# A nanobody against a class A beta-lactamase

How does a binder grip a surface where oily side chains lie among charged ones? This site on a class A beta-lactamase domain mixes leucines and a tyrosine with lysines, arginines and an aspartate, so covering the first group means accommodating the second. The structures and binding effects that follow, however plausible, are predictions rather than measurements.

The target sequence: MLKDGITEIIQKYDIDAGVIVKHGDQIMYQHQAEKIFPAGSLIDLAIAAYIEDQWKKIPEVVDEKMEVTDLSCVRGAGIIGDLRRTNWSVRDLVYLTSALLDNVATNLLIEKFDIYEIDEWLKKNYPGIRLGRELMRYSANGQDNECTAISIDKLITHLMTTQNLFCALVRKGLSNHTIPTDLTFYGDNLLTYNKLGRDRQARHEVCAFMTKKAPVFCTVLSSYEGRNIEDRLFFQELSKLIFSHVKSADFEK

The starting nanobody, our first running best: QVQLQESGGGLVQAGGSLRLSCAVSGSTVSDFFMDWYRQAPGKQRELVASLILDDLTIYADSVKGRFTITRDNAKNTVYLQMNSLKPEDTAVYYCHALPIIISASPSDWDYWGQGTQVTVSS

Predicted structure:
């Protein structure tokens, strides 16, 4: 059974995990769904939801342009720092955070919309998510970026099911397969959406698998002490188990 | 009923050019995010080019500067211009359409063409 298999995989590895698996509206599995983890770049989903809220009020906000400077550029994932183009719309930056985990794009959005405004909105709308710093930078007050599996599940569910042009753009970014994934590794015949999150001692993935009956939402947060070589194997074993059930068609109601 | 029809594939010498076309029927091309994918024998299907909005295009690193995706709304068609072709570009190329508005029916999550073969000889 899927539940027993997920539990066995979690117990096999020396990894502290938060997991939620949902089929449409039905929770198929939960484990430590309220536990707080460092968010890594999963914070991009929360920022996108905030910008969606602003866009609903002021639709032209997504057409506003941001200028990349030497001070904007941080190292890590993404493409903006490597390109000659320095002028990017809010719309383009949202796509890049969804598709390519672009740290420069994320930080430009945080600068544009103000870290405290975003965090206060998150406290009200997505308890369990905190925005305390820009990516690849220290927090000014010691607050890290935080999330829970249940709050990330609520975010991905909202973004994947909401009928508007903003969420359509985010979904398009999440459907981009230019970055290899661990959790969707065995899903080669399904339309899939995913977002990775990494931090010094955390590895996360959230994904949606578009099945014949209803989407499957899968959120896997993990943290570990020191260097953990087994974290990719953990995600790939989960991927194999989940997709074996989906391919057998009995994941359908 | 939405259908995607690719054309323009074939055999070409290394350094040559091809233009692929994807004609959309049963809906308006601007209702979709339009992509080109390719699949070489024994490899996973990979994204080649994506037309997100009018002013944002995304390319795989292996094709940047050589391939260009464009759209002609009047002809309801998306193109992939492929220049400076290499043997490594040999693959079946697929047109892909992802609806901007989510369908109520799961069978309409996305649409694929049948593919067109591109073969680049050394």
């Amino acid at each position: 059974m899927l539940k027993d298999g997920i539990t066995e995989i979690i117990q096999k590895y020396d990894i502290d995990a938060g997991v939620i698996v949902k089929h449409g509206d039905q929770i198929m599995y939960q484990h430590q769904a309220e536990k707080i983890f460092p968010a890594g770049s999963l914070i991009d989903l929360a920022i996108a939801a905030y910008i969606e809220d602003q866009w609903k009020k002021i639709p032209e906000v997504v057409d506003e342009k941001m200028e990349v400077t030497d001070l904007s550029c941080v190292r890590g994932a993404g493409i903006i720092g490597d390109l000659r183009r320095t002028n990017w719309s809010v719309r383009d930056l949202v796509y890049l955070t969804s598709a390519l985990l672009d740290n420069v794009a994320t930080n430009l959005l945080i600068e544009k919309f103000d870290i405290y405004e975003i965090d206060e909105w998150l406290k009200k709308n997505y308890p369990g998510i905190r925005l305390g710093r820009e990516l690849m930078r220290y927090s000014a007050n010691g607050q890290d970026n935080e999330c829970t599996a249940i709050s990330i599940d609520k975010l991905i569910t909202h973004l994947m099911t909401t009928q508007n042009l903003f969420c359509a753009l985010v979904r398009k970014g999440l459907s981009n397969h230019t970055i290899p994934t661990d959790l969707t590794f065995y899903g080669d015949n399904l339309l899939t959406y995913n977002k990775l999150g990494r931090d010094r001692q955390a590895r996360h993935e959230v994904c949606a698998f578009m099945t014949k009956k209803a989407p499957v939402f899968c959120t896997v947060l993990s943290s570990y002490e020191g260097r953990n070589i087994e974290d990719r194997l953990f995600f790939q074993e989960l991927s194999k188990l989940i997709f074996s059930h989906v391919k057998s068609a009995d994941f359908e109601k | 009923q939405v259908q995607l029809q690719e054309s323009g594939g074939g055999l070409v010498q290394a350094g040559g050019s091809l233009r692929l076309s994807c004609a959309v029927s049963g809906s308006t091309v601007s209702d979709f995010f339009m992509d080109w994918y390719r699949q070489a024998p024994g490899k996973q299907r990979e994204l080649v080019a994506s037309l997100i909005l009018d002013d944002l295009t995304i390319y795989a690193d292996s094709v940047k500067g050589r391939f260009t995706i464009t759209r002609d709304n009047a002809k309801n068609t998306v193109y992939l211009q492929m220049n400076s072709l290499k043997p490594e570009d040999t693959a079946v190329y697929y047109c892909h359409a992802l609806p901007i508005i989510i369908s109520a029916s799961p069978s309409d999550w996305d649409y694929w063409g049948q593919g067109t073969q591109v073969t680049v000889s050394s």

Numbering is sequential along each chain, with no antibody scheme. Every edit is made in the binder.

## CDR1 and the target helix

Binder F33 rests against A168 and K172 on a target helix. What is the expected affinity change for the F33W variant? A large decrease. No reliable binding pose emerges, perhaps because the larger indole ring lacks room against the helix.

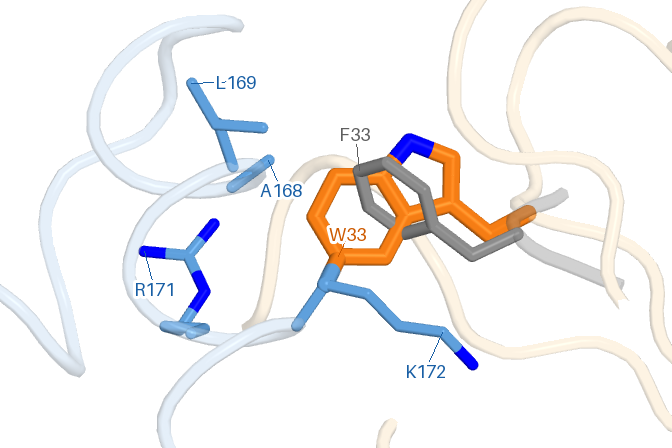
F33W beside target A168, L169, R171 and K172, with the old side chain gray, the new one orange and target residues blue. Dashes in these pictures mark polar contacts in a single prediction; some don't hold up in repeat predictions, and the text doesn't count them.

## CDR3 and its neighbors

Binder I100 makes a backbone hydrogen bond to target R171, while S107 has no lasting contact. Does a variant with I100L and S107G retain, exceed or fall short of the binding of the running best? It is predicted to exceed it, and both edits are carried forward. L100 keeps the bond and reaches target L165, while G107 grazes K212. Elsewhere, binder F33 gains target L169, and binder D55 forms a salt bridge with target R85. Better nonpolar packing may help, though neither edit is tested alone.

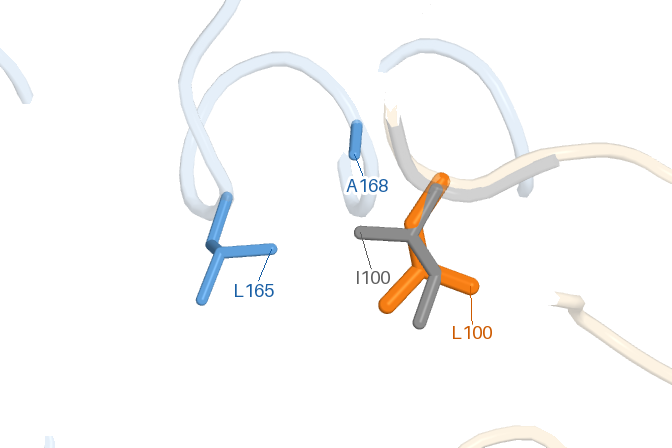
I100L with target L165 and A168.

Binder I58, in CDR2, lies against target Y95, and L98, in CDR3, against K172 and L191. What would you expect from I58V with L98P? Expect much weaker binding, likely. The complex cannot be placed with confidence. Valine shortens one contact and proline constrains the loop's backbone, so either could be responsible.

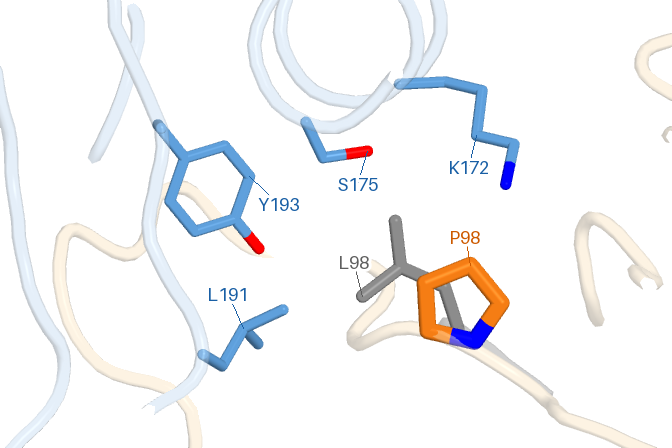
L98P laid onto the earlier design's pose, with target K172, S175, L191 and Y193.

Binder I102 hydrogen-bonds through the backbone to target Q163 and leans on R171. Does I102V weaken or strengthen the association? It strengthens it in the prediction, and this variant becomes the running best. Valine keeps the bond but gives up the packing on R171, so the contacts do not explain the gain.

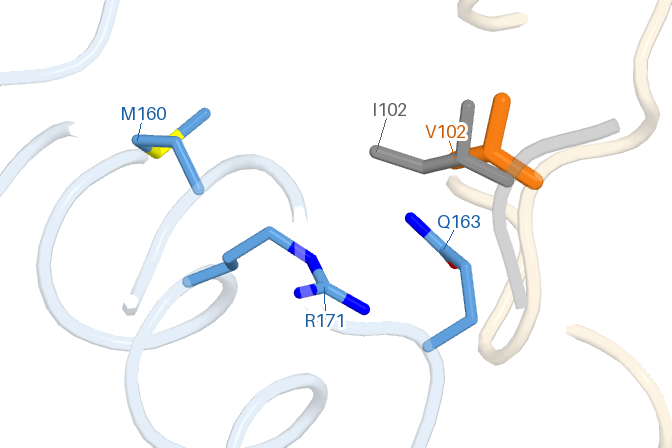
I102V with target M160, Q163 and R171.

Next door, binder I101 sits against target Q163 and N164. If I101L were made, would you call the result a stronger or weaker binder? Weaker, as modelled, so it is set aside. Leucine keeps both contacts and adds target L165, a reminder that an extra contact need not mean a better design.

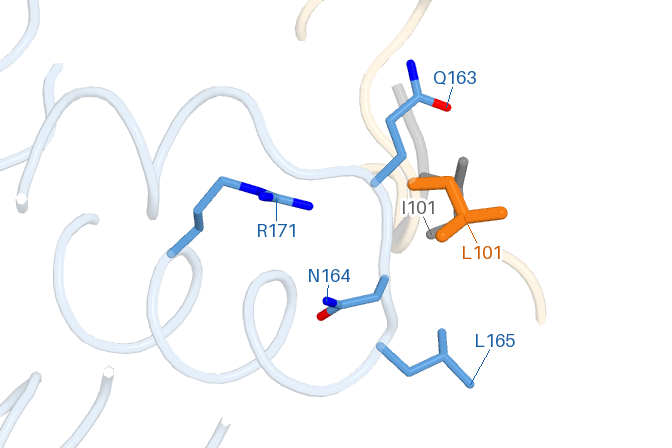
I101L with target Q163, N164, L165 and R171.

Now combine I101L with V102P and, in CDR1, D31N. Binder I101 touches target Q163 and N164, V102 has its backbone bond to Q163, and D31 has no stable partner. Is a colleague right to think this variant binds more poorly than the running best? No, it is predicted to bind more strongly, and all three edits are kept. L101 again adds L165, P102 only brushes Q163 and R171, and N31 finds no steady contact. Since I101L alone is unfavorable, its companions appear to matter. Proline may hold the loop in a useful shape, but the loss of charge at 31 could also contribute.

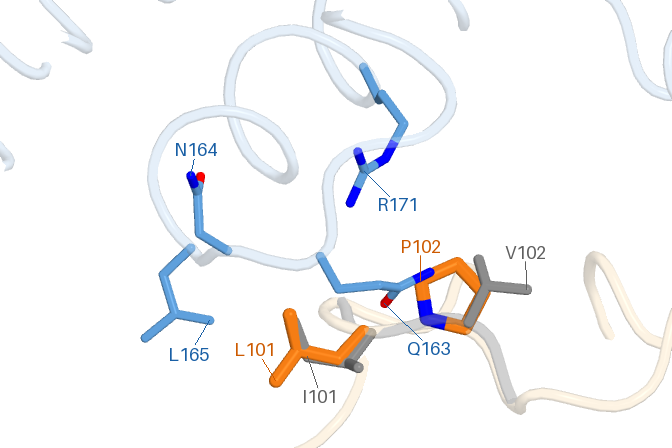
I101L and V102P with target Q163, N164, L165 and R171.

## Around target K172 and the 210–215 loop

Binder F33 now covers target A168, L169 and K172, while S50 just reaches K172 and P102 skims Q163 and R171. What affinity change is expected from F33Y, S50R and P102S together? A steep drop, with no dependable pose. Arginine would bring positive charge near the target's lysine, tyrosine adds a hydroxyl to a packed position, and serine loosens the loop. These possible causes cannot be separated.

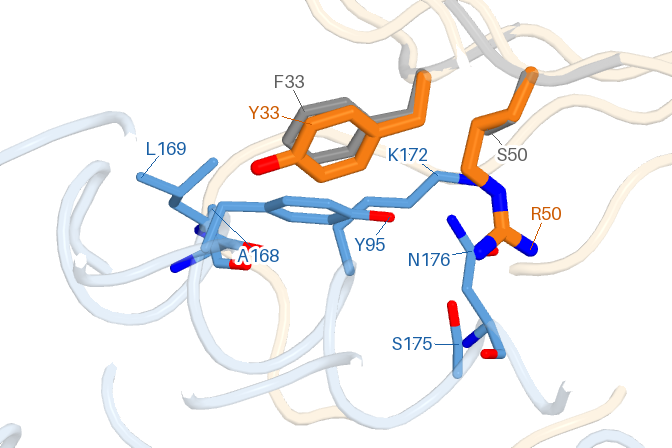
F33Y and S50R laid onto the earlier design's pose, with target Y95, A168, L169, K172, S175 and N176.

In CDR3, W109 packs against target M210 and P215 and hydrogen-bonds to the backbone of T211. Will W109L retain, exceed or fall short of the running best's binding? It falls far short in the prediction. Leucine keeps only M210, and the salt bridge from binder D55 to target R85 also disappears. Tryptophan probably suits this loop because it offers both a broad surface and a hydrogen-bond donor.

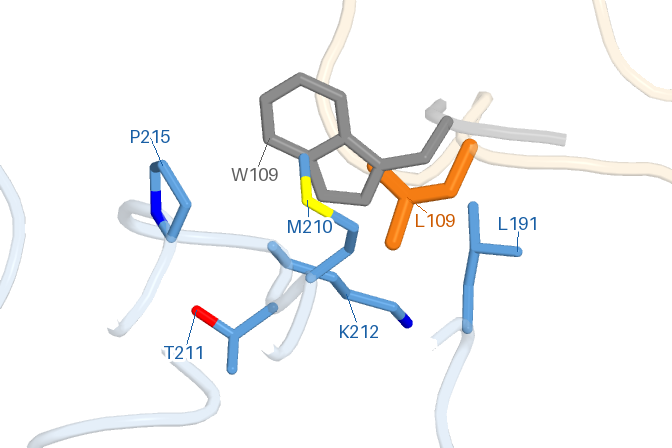
W109L with target L191, M210, T211, K212 and P215.

## CDR2 and CDR3 across the site

Binder I52, in CDR2, contacts target Y95 and K172. What would you expect if I52L were applied? Much weaker binding, probably, and no convincing pose. The two side chains have the same atoms but branch at different carbons, which suggests that shape matters here beyond oiliness.

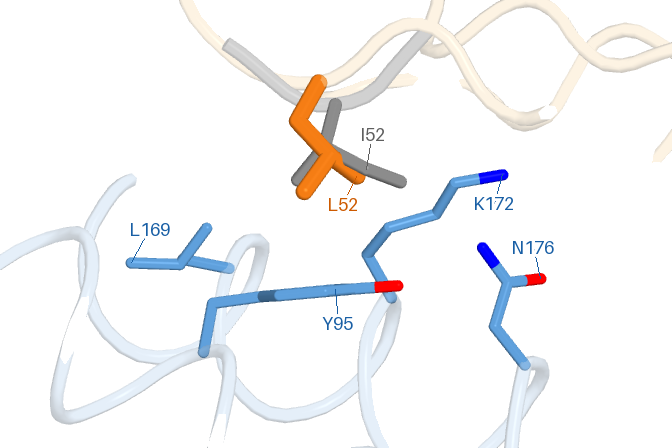
I52L with target Y95, L169, K172 and N176.

Binder L53 lies against target R91, D92 and L169, L101 against Q163, N164 and L165, and D110 against L191. Do L53T, L101F and D110L together weaken or strengthen the association? They are computed to weaken it. T53 keeps R91 and hydrogen-bonds to D92 but leaves L169, while F101 and L110 keep their predecessors' partners. Elsewhere, binder L100 trades target L165 for A168, P106 gains K212, W109 loses P215, and D55 loses its salt bridge. The new hydrogen bond apparently cannot pay for this wider rearrangement.

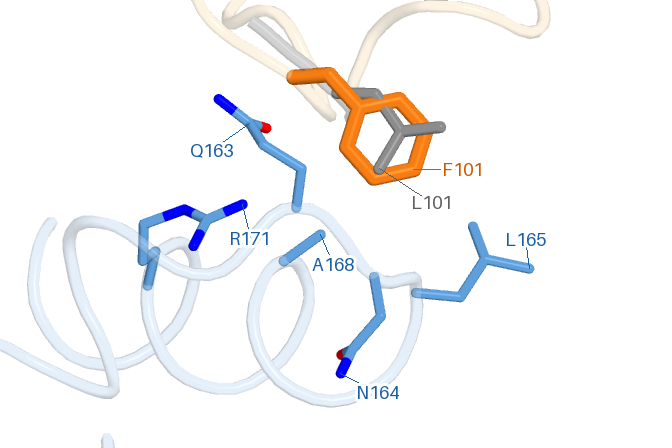
L101F with target Q163, N164, L165, A168 and R171.

Binder D55 holds target R85 by a salt bridge and a backbone hydrogen bond, yet sits near the like-charged target D92. Binder P106 touches target K213, and D110 touches L191. Would you call a variant with D55G, P106Y and D110G a stronger or weaker binder? Far weaker, by prediction, with its placement left uncertain. Two side chains vanish and a rigid proline gives way to a bulky ring, so this variant cannot single out a cause.

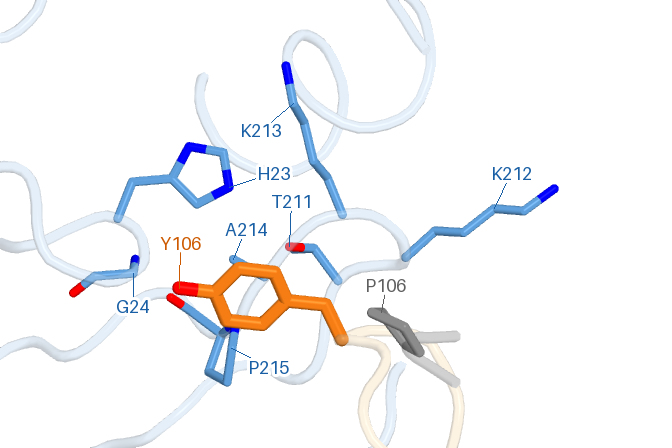
P106Y laid onto the earlier design's pose, with target H23, G24 and T211 through P215.

Consider I52V, P102F and W109Y. Binder I52 meets target Y95 and K172, P102 lightly touches Q163 and R171, and W109 engages M210, T211 and P215. Is my colleague correct that this variant binds more poorly? Yes, much more poorly in the model, which settles on no trustworthy pose. Positions 52 and 109 have each proved sensitive alone, so shrinking both may be costly, though the effect of F102 is unknown.

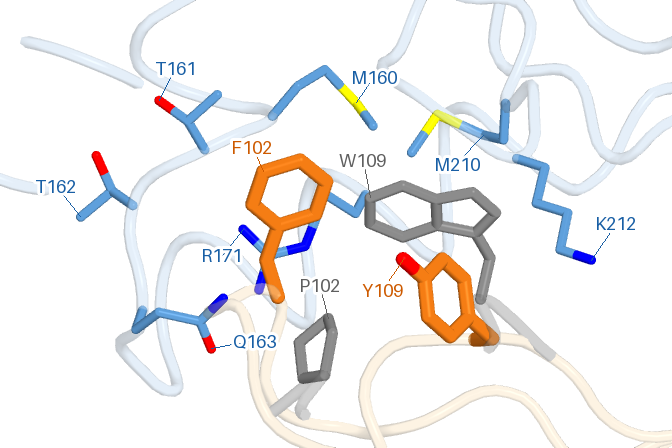
P102F and W109Y laid onto the earlier design's pose, with target M160 through Q163, R171, M210 and K212.

Take D55G by itself, replacing the aspartate that pairs with target R85 and lies close to target D92. What is the expected affinity change? A large decrease, with no secure pose. Glycine removes the repulsion but also the salt bridge, and it frees the backbone. Those costs seem to outweigh the relief.

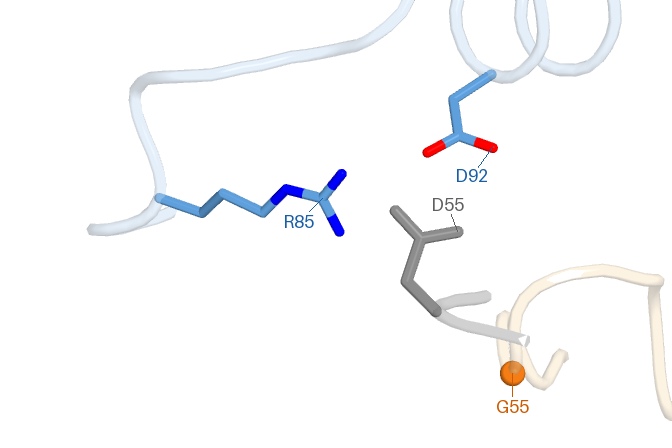
D55G with target R85 and D92.

Binder L100 packs against target L165 and has a backbone bond to R171, while L101 spans Q163, N164 and L165. Does L100D with L101Y retain, exceed or fall short of the running best's binding? It is predicted to fall well short, and yields no clear docking arrangement. A carboxylate beside the target's leucine may be expensive to strip of water, and tyrosine may crowd the neighboring position.

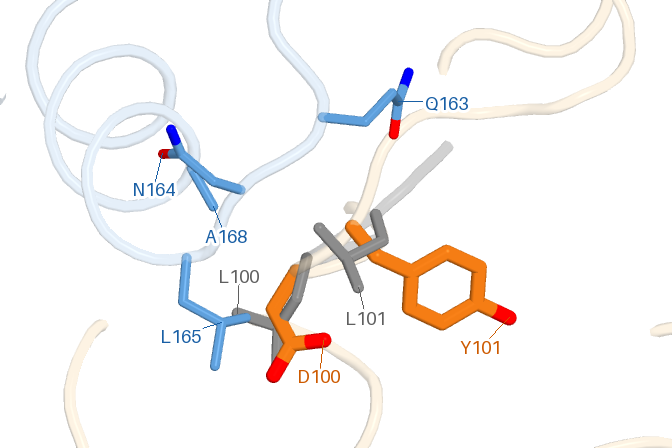
L100D and L101Y laid onto the earlier design's pose, with target Q163, N164, L165 and A168.

Binder L56 rests on target Y95, and P102 sits at the fringe of Q163 and R171. What would you expect from L56S with P102E? Expect far weaker binding, most likely, as no credible pose is found. Glutamate might in principle pair with R171, but the variant gives up both a nonpolar contact and proline's rigidity, and either loss could matter.

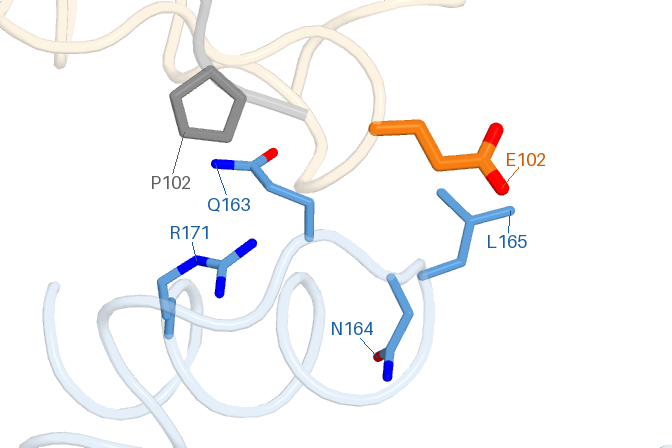
P102E laid onto the earlier design's pose, with target Q163, N164, L165 and R171.

Binder D55 pairs with target R85, P106 meets K213, and D110 meets L191. Do D55G, P106Y and D110H together weaken or strengthen the association? They weaken it greatly in the prediction, leaving the pose unresolved. D55G does as much alone, so we learn little about the other two edits.

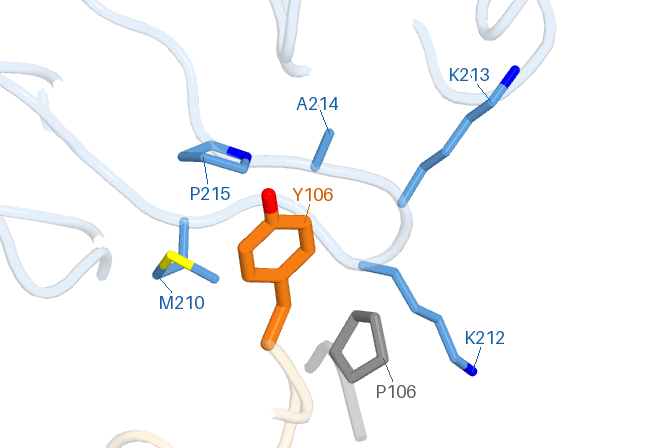
P106Y with target M210 and K212 through P215.

## What the target asks of a binder

The best design overall carries D31N, I100L, I101L, I102P and S107G relative to the start. It is predicted to bind far better, with a confidently modelled interface.

Its sequence: QVQLQESGGGLVQAGGSLRLSCAVSGSTVSNFFMDWYRQAPGKQRELVASLILDDLTIYADSVKGRFTITRDNAKNTVYLQMNSLKPEDTAVYYCHALPLLPSASPGDWDYWGQGTQVTVSS

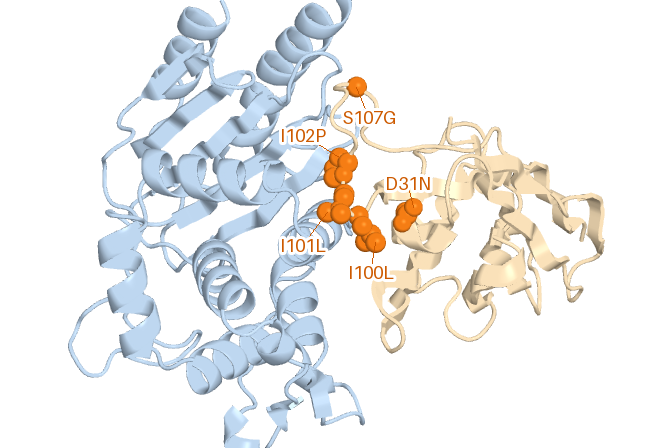
The final complex, with the target pale blue, the binder pale orange and side chains that differ from the start as orange spheres.

The predictions favor closely fitted nonpolar side chains on the binder: phenylalanine at 33 against target A168, L169 and K172, and isoleucine at 52 against Y95 and K172. They also favor tryptophan at 109 for the target's M210, T211 and P215, and aspartate at 55 opposite R85, despite nearby D92.

Binder L53, L56, I58, L98, P106 and D110 supply further packing, and D35 forms a salt bridge with target K172, although none is tested alone. The favored CDR3 has leucines at 100 and 101 against target L165, followed by a compact proline, with L101 supported only in combination.

The predictions argue against enlarging binder F33, rebranching I52, shrinking W109 or removing the D55 side chain. More tentatively, they discourage positive charge beside target K172 and polar replacements for the binder's packed leucines.